# Fitting a nanobody to bacterial ribosomal protein bS16

How does a binder cover hydrophobic side chains when charged ones lie all around them? That is the problem at this largely helical site on bS16, a protein of the bacterial small ribosomal subunit. Burying nonpolar surface is generally favorable, but polar groups that lose their water need new partners.

Target sequence: MSVRIRLARHGRRKQPVYRIVVADSRSPRNGRFLEVIGSYNPQNNDEVRLDSGKLDAWVEKGAQPSETVHRLIRKISRPQS

Starting nanobody: QWQLVESGGGLVQAGGSLRLSCTASGRTFSTSGMGWYRQTAGNEREWVAFIYSESIIFYADSVKGRFTISRDNAKNTVYLQMNSLKPEDTAVYYCARPKGGIITIRSEYYWGQGTPVTVSS

Predicted structure:
Amino acid sequence: MSVRIRLARHGRRKQPVYRIVVADSRSPRNGRFLEVIGSYNPQNNDEVRLDSGKLDAWVEKGAQPSETVHRLIRKISRPQS
Amino acid sequence: QWQLVESGGGLVQAGGSLRLSCTASGRTFSTSGMGWYRQTAGNEREWVAFIYSESIIFYADSVKGRFTISRDNAKNTVYLQMNSLKPEDTAVYYCARPKGGIITIRSEYYWGQGTPVTVSS
């Protein structure tokens, strides 16, 4: 069973807000997800919020971030100068 | 409560290797990520590498292929293996980790005191 960490769209047309979710790769795209571990709001200065403990726990179980989620994680890994 | 202690710095010839260690004390160690940064006199601190897990690791382009970051959660320690060292790698190396369990672009970090590395030609 493959588990993915991906964005799930939330909000209205022209004002997208995303949740960072853990989902079974076999689930339909709009289907259920296992857990919400963060959020991404491109409209609010590309704000990313990520629960690092939940991320680590799922990755230890073999969850794989999507390319987009991987890039968001890289962005928040660098402290503001 | 939190303290980060770097070690392993020193003087090495170009082409040589060093391994840096960063140990967190206080036993309130979270599973949040930890990174390495470096600074030369008169310059801003430069990001070097960051690790969340064995499968989520990032490197700056200037060190990719030469440096390897790893961690030992049982020892609350993160390592930076630095191979093929160049004089340009001379800097004070700091480890740092985000303060909270919820990480954002505005997160504050805990910083160590730094360990100096000198690479002679």

All structures and binding effects described here are computed, with none measured in the laboratory. Residues are numbered sequentially along each chain, not by an antibody scheme. At each step, a script makes substitutions in the running best, which is initially the starting nanobody.

## CDR3 and the CDR1 edge

Q: Step 1 makes S32A and I105L in the binder. What is the consequence for binding?

A: Predicted binding is essentially unaltered. Binder position 32 only grazes target S52, as serine or alanine. Binder I105 rests against target K75, and leucine also reaches I76, without evident benefit. Neither substitution is kept.

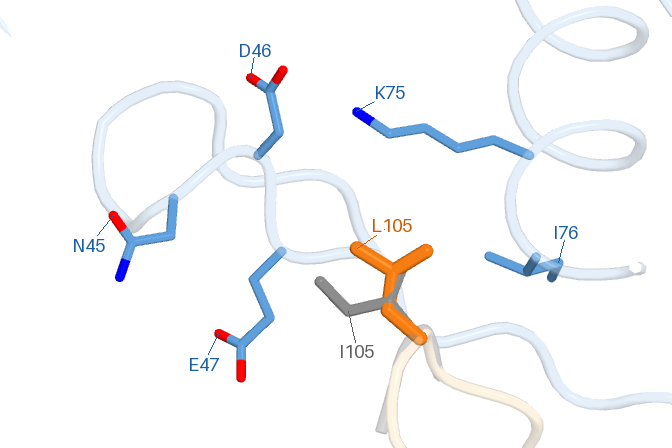
I105L near target K75 and I76, with the old side chain gray, the new one orange and target residues blue. These views use one predicted model apiece and draw its polar contacts as dashes; the discussion ignores those that don't recur across predictions.

Q: Step 2 makes I105L alone. Should we worry that it wrecks binding?

A: No, it seems to leave modelled binding alone. Leucine again adds target I76 to the K75 contact, but these similarly sized hydrophobic side chains appear interchangeable here. The running best stands.

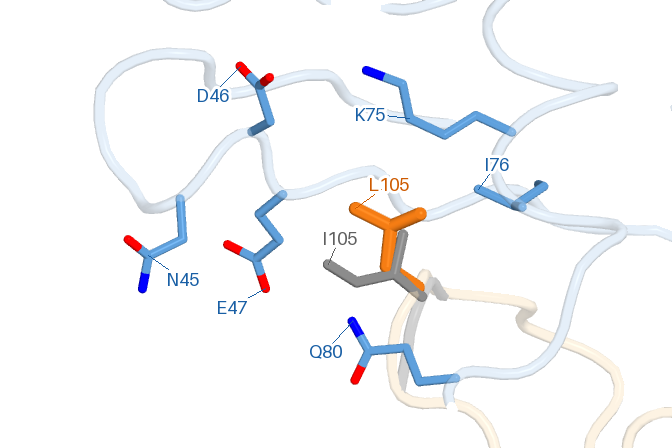
I105L with target D46, K75, I76 and Q80.

Q: Is S32A alone, in step 3, bad news for binding?

A: No, the prediction is neither good nor bad. The glancing contact with target S52 persists, although binder I105 loses touch with target K75. The serine hydroxyl seems dispensable in this design, and the substitution is dropped.

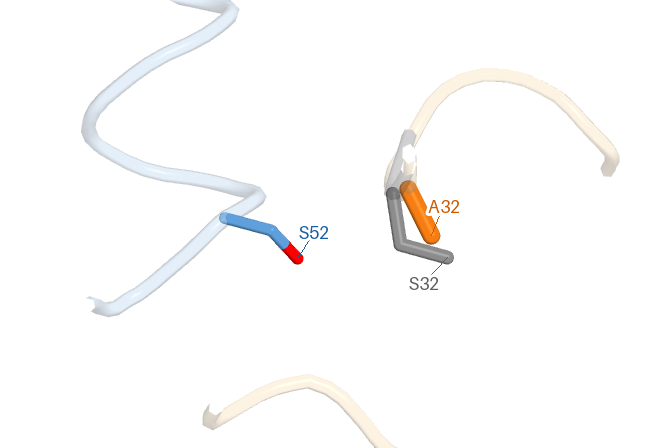
S32A beside target S52.

## The CDR loops across the helices and strand

Q: How do F58N and G101Y, in step 4, affect binding?

A: They reduce predicted binding and are discarded. Binder F58 originally lies against target H70, I73 and R74, while the backbone of binder G101 hydrogen-bonds to target S52. The variant cannot be placed reliably, so its contacts are unknown. Lost aromatic packing or crowding at the glycine site could be responsible.

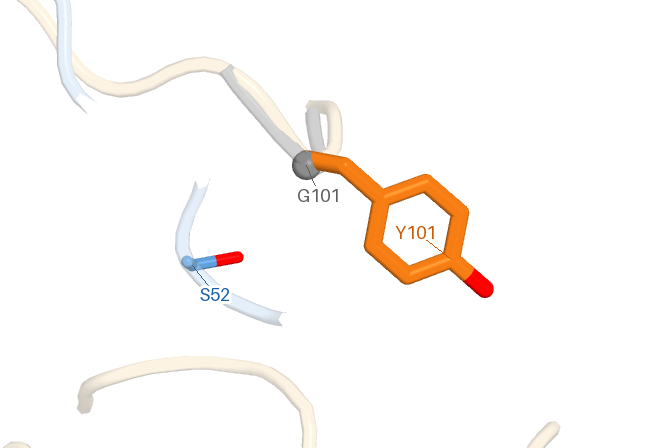
G101Y beside target S52.

Q: Step 5 pairs S32H with T104F. Is there reason to fear for binding?

A: Yes, binding is predicted to worsen. Histidine brushes target S52 as serine does, and phenylalanine takes over threonine's contact with target R49. These contacts neither explain the loss nor single out a substitution, and both are dropped.

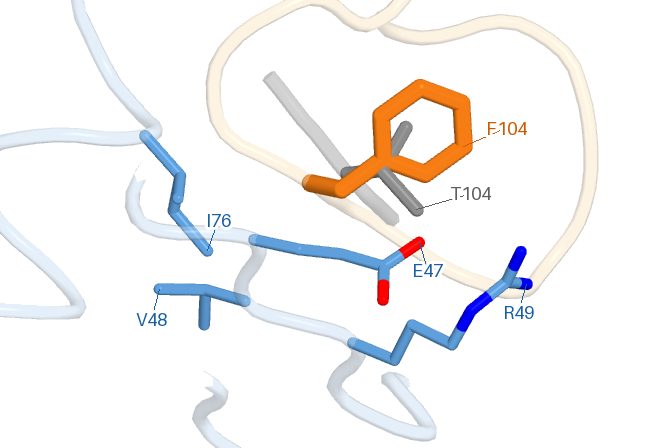
T104F with target E47, V48, R49 and I76.

Q: Are I56D and T104Y, in step 6, bad news for the binder?

A: Yes, predicted binding is far worse, and the pair is rejected. In the running best, binder I56 sits against target V59 and I73, and binder T104 against target R49. The variant has no dependable pose. Burying aspartate on a hydrophobic patch is plausibly costly, but the bulky tyrosine may contribute too.

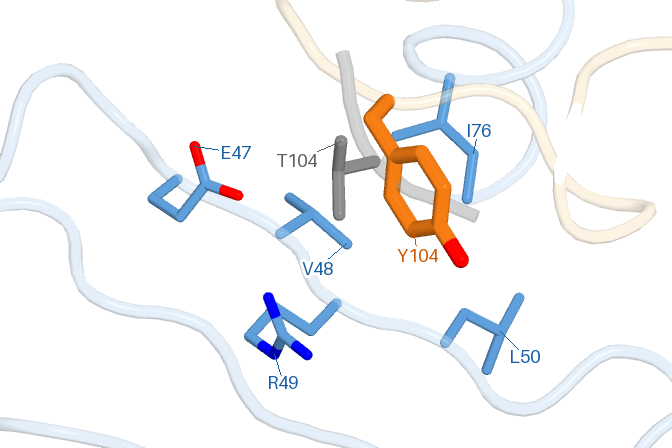
T104Y, with the variant laid onto the earlier design's pose, near target V48, R49 and L50.

Q: Step 7 combines F58D and I102V. What happens to binding?

A: It weakens in the prediction, so neither is retained. Binder F58 covers target H70, I73 and R74, and binder I102 lies along target R49, L50 and D51. Where their replacements sit is uncertain. Aspartate might seem a partner for target R74, but it sacrifices a broad ring. Valine also trims nonpolar surface, so the cause stays open.

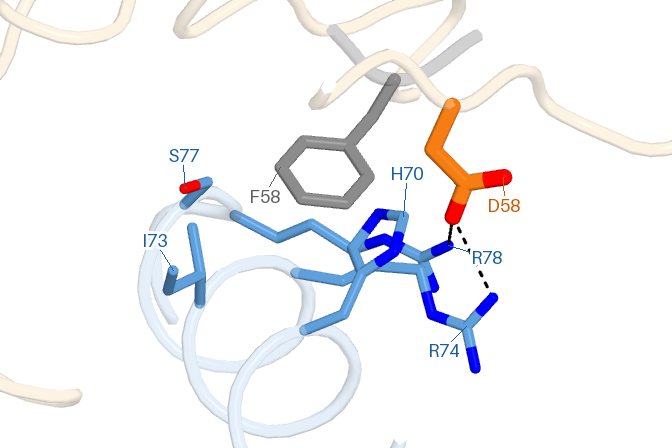
F58D with target H70, I73, R74, S77 and R78.

Q: Should T31N and I103M, in step 8, make us worry about binding?

A: No, computed binding hardly moves. Binder T31 touches target D56; asparagine keeps that contact, adds target G53 and hydrogen-bonds through its backbone to target S52. Methionine preserves isoleucine's packing against target S52 and I76 and its backbone bond to target L50, which may explain the tolerance. The running best is unchanged.

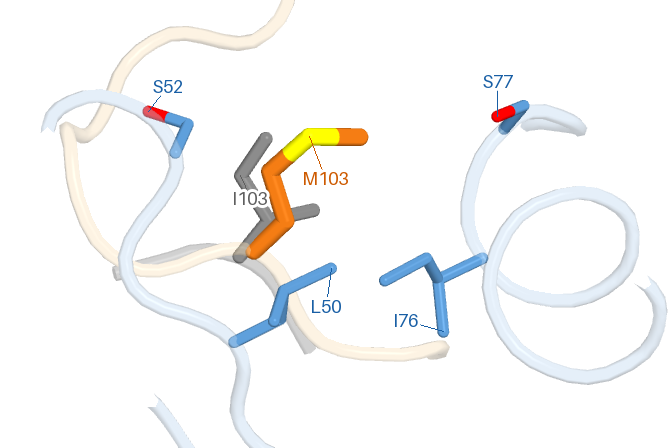
I103M with target L50, S52, I76 and S77.

Q: Does S32Y, in step 9, spell trouble for binding?

A: No, it is predicted to be neutral. Tyrosine settles against target S52, which serine only skims, but the fuller contact brings no clear advantage and is not carried forward.

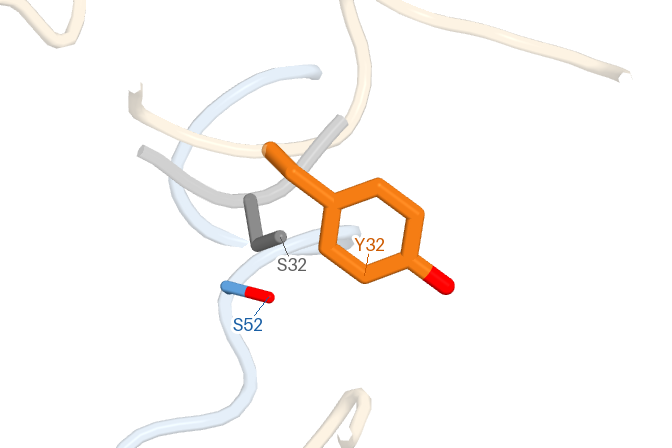
S32Y beside target S52.

Q: Step 10 makes Y52H. How would you summarize its effect on binding?

A: Predicted binding is enhanced, and Y52H joins the running best. Binder Y52 lies against target S52 and L55. Histidine keeps L55, reaches I73 and hydrogen-bonds to target S77. Its smaller ring, with nitrogens able to donate or accept hydrogen bonds, may better suit a nonpolar patch bordered by a hydroxyl.

Other contacts shift too. Binder S32 gains a bond to the target S52 backbone and contact with target D56, while binder S53 meets target V59. Binder Y37 and Y109 lose their bonds to the target backbone at S77 and I76, and binder W111 leaves target P79. The benefit may therefore involve the whole fit.

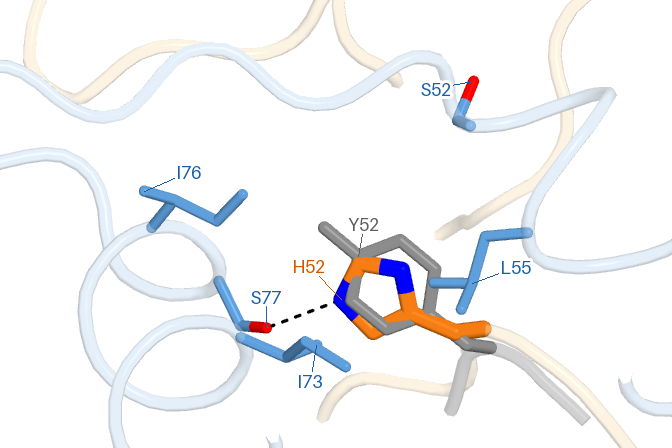
Y52H with target S52, L55, I73 and S77.

Q: Step 11 makes T104S. Need we worry about losing binding?

A: No, expected binding stays about level. Serine touches target R49 just as threonine does, suggesting that the methyl group matters little. Binder I56 also picks up target P65, but the substitution is not adopted.

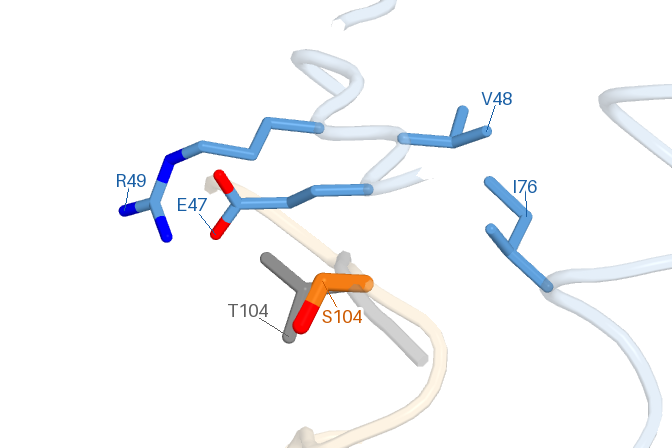
T104S with target E47, V48, R49 and I76.

Q: Is S53L, in step 12, bad news for binding?

A: Yes, modelled binding declines, and serine stays. Both side chains contact target D56 and V59, but their neighbors rearrange. Binder H52 trades target I73 for packing and a hydrogen bond with target D56. Binder S32 loses its hold on target S52 and D56, while binder Y37 regains its bond to target S77. Leucine's bulk may disturb the fit that comes with H52.

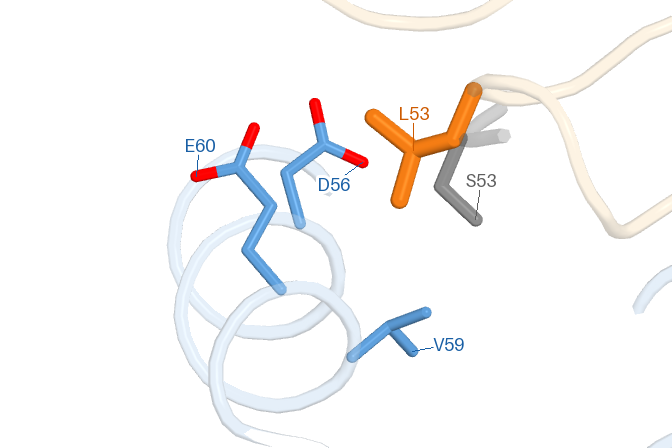
S53L with target D56, V59 and E60.

## Along CDR3

Q: What does R106S, in step 13, do to binding?

A: It leaves predicted binding about the same. Binder R106 scarcely reaches target N45, and serine makes no lasting target contact, so there appears to be little to lose. The running best keeps arginine.

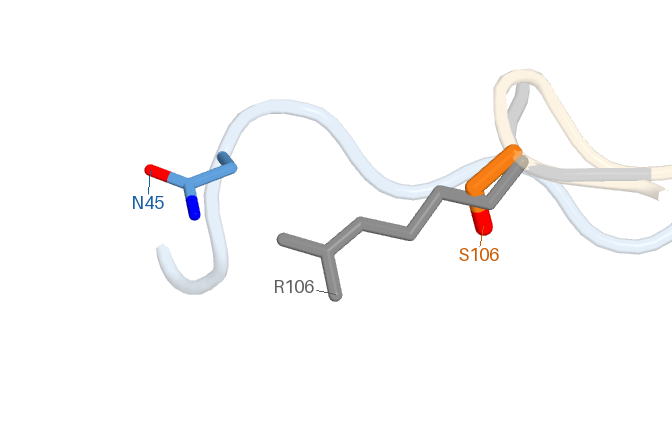
R106S near target N45.

Q: Step 14 makes G101S. Should we fear damage to binding?

A: No, the predicted effect is negligible. Serine retains glycine's backbone hydrogen bonds to target S52, suggesting room for a small side chain. Elsewhere, binder S32 loses its bond to target S52 and its contact with D56, binder Y37 bonds to target S77, and binder I56 meets target P65. Glycine remains.

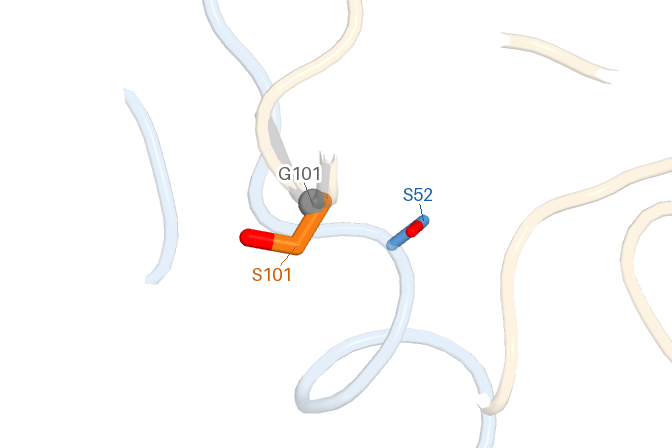
G101S beside target S52.

## CDR2 and CDR3 against the helices

Q: Are I56L and I105L, in step 15, bad news for binding?

A: No, the prediction is good news, and both enter the running best. Binder L56 covers target L55, V59 and I73, as isoleucine does, while binder L105 adds target I76 to its K75 contact. New hydrogen bonds link binder S53 to target D56 and E60, and the binder Y59 backbone to target R74.

Different branching at position 56 may let CDR2 settle more favorably. However, I56L is not tested alone, and the neutral result for I105L comes from a design without H52, so the credit belongs to the pair.

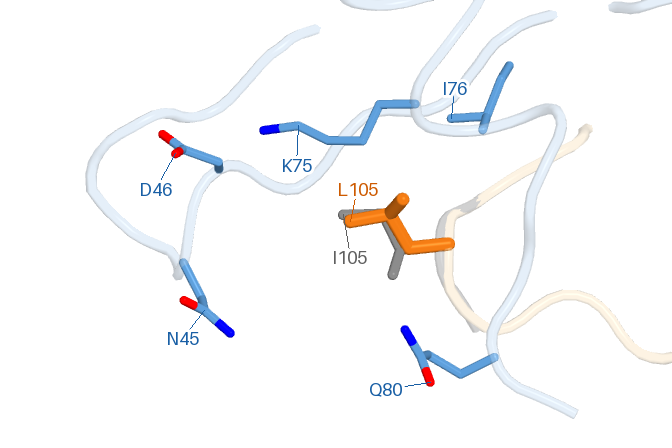
I105L with target D46, K75, I76 and Q80.

Q: Step 16 combines F58N and G101E. What is the binding consequence?

A: Predicted binding is reduced, and neither is kept. Binder N58 retains target R74 and bonds to target S77, but lacks phenylalanine's contacts with H70 and I73. Binder E101 keeps the backbone bonds to target S52 while bringing a negative charge near target D51. Lost packing, repulsion or both may be responsible, despite a new contact between binder H52 and target I76.

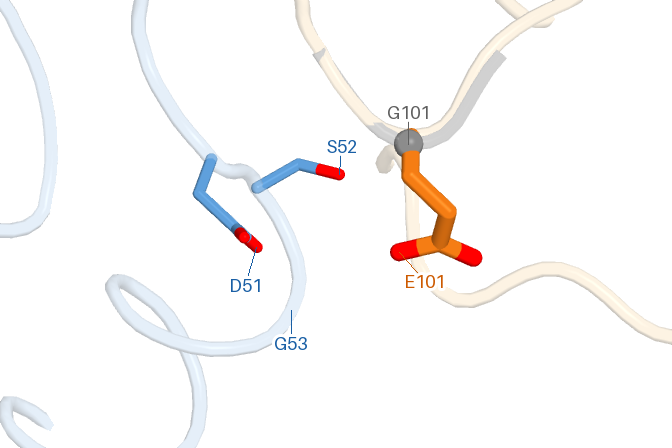
G101E with target D51, S52 and G53.

Q: Step 17 makes F58A. Should we worry that it harms binding?

A: Yes, binding is predicted to worsen sharply, and phenylalanine stays. Alanine touches target R74 but loses H70 and I73. Binder S53 also loses its contact with target D56 and its bond to E60. Binder F50 now meets target I73 and R74, and binder W111 returns to target P79, without making up the loss. This lone substitution suggests that the ring both covers the helix and steadies CDR2.

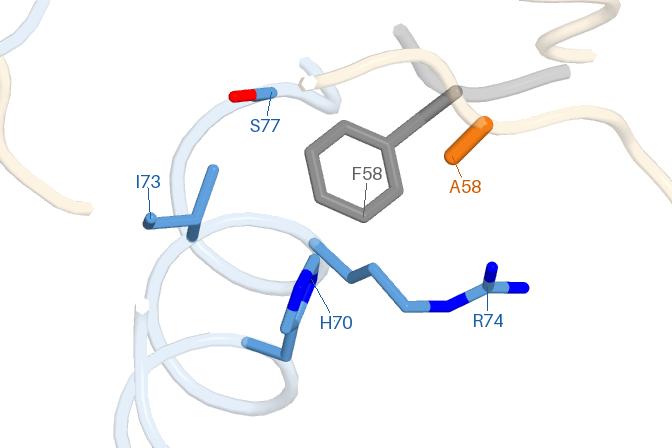
F58A with target H70, I73, R74 and S77.

## The whole interface

The best design overall carries Y52H, I56L and I105L. It is predicted to bind far better than the starting nanobody, and its interface is modelled with confidence.

Final sequence: QWQLVESGGGLVQAGGSLRLSCTASGRTFSTSGMGWYRQTAGNEREWVAFIHSESLIFYADSVKGRFTISRDNAKNTVYLQMNSLKPEDTAVYYCARPKGGIITLRSEYYWGQGTPVTVSS

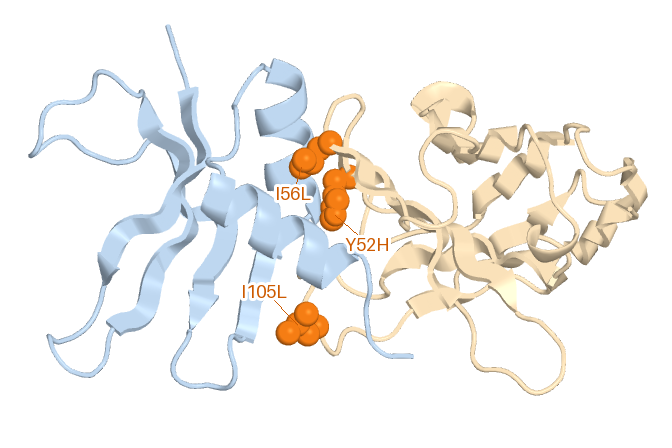
The final complex, with the target pale blue, the binder pale orange and the Y52H, I56L and I105L side chains as orange spheres.

The predictions favor a binder whose CDR2 covers the hydrophobic patch around target L55, V59 and I73 while hydrogen-bonding to its polar border. That means a broad aromatic ring at binder position 58, histidine at 52 to reach target S77, a small polar serine at 53, and leucine at 56, paired with leucine at 105.

In the final model, binder R71 forms salt bridges with target D56 and E60, though its contribution is untested. The backbones of binder G101 and I103 hold target S52 and L50. Serine is tolerated at binder positions 101, 104 and 106, as are alanine and tyrosine at 32 in the starting design.

The predictions argue most directly against removing the F58 ring or placing leucine at 53. Aspartate at 56, tyrosine or glutamate at 101 and aromatic residues at 104 also warrant caution, although each appears only alongside another substitution.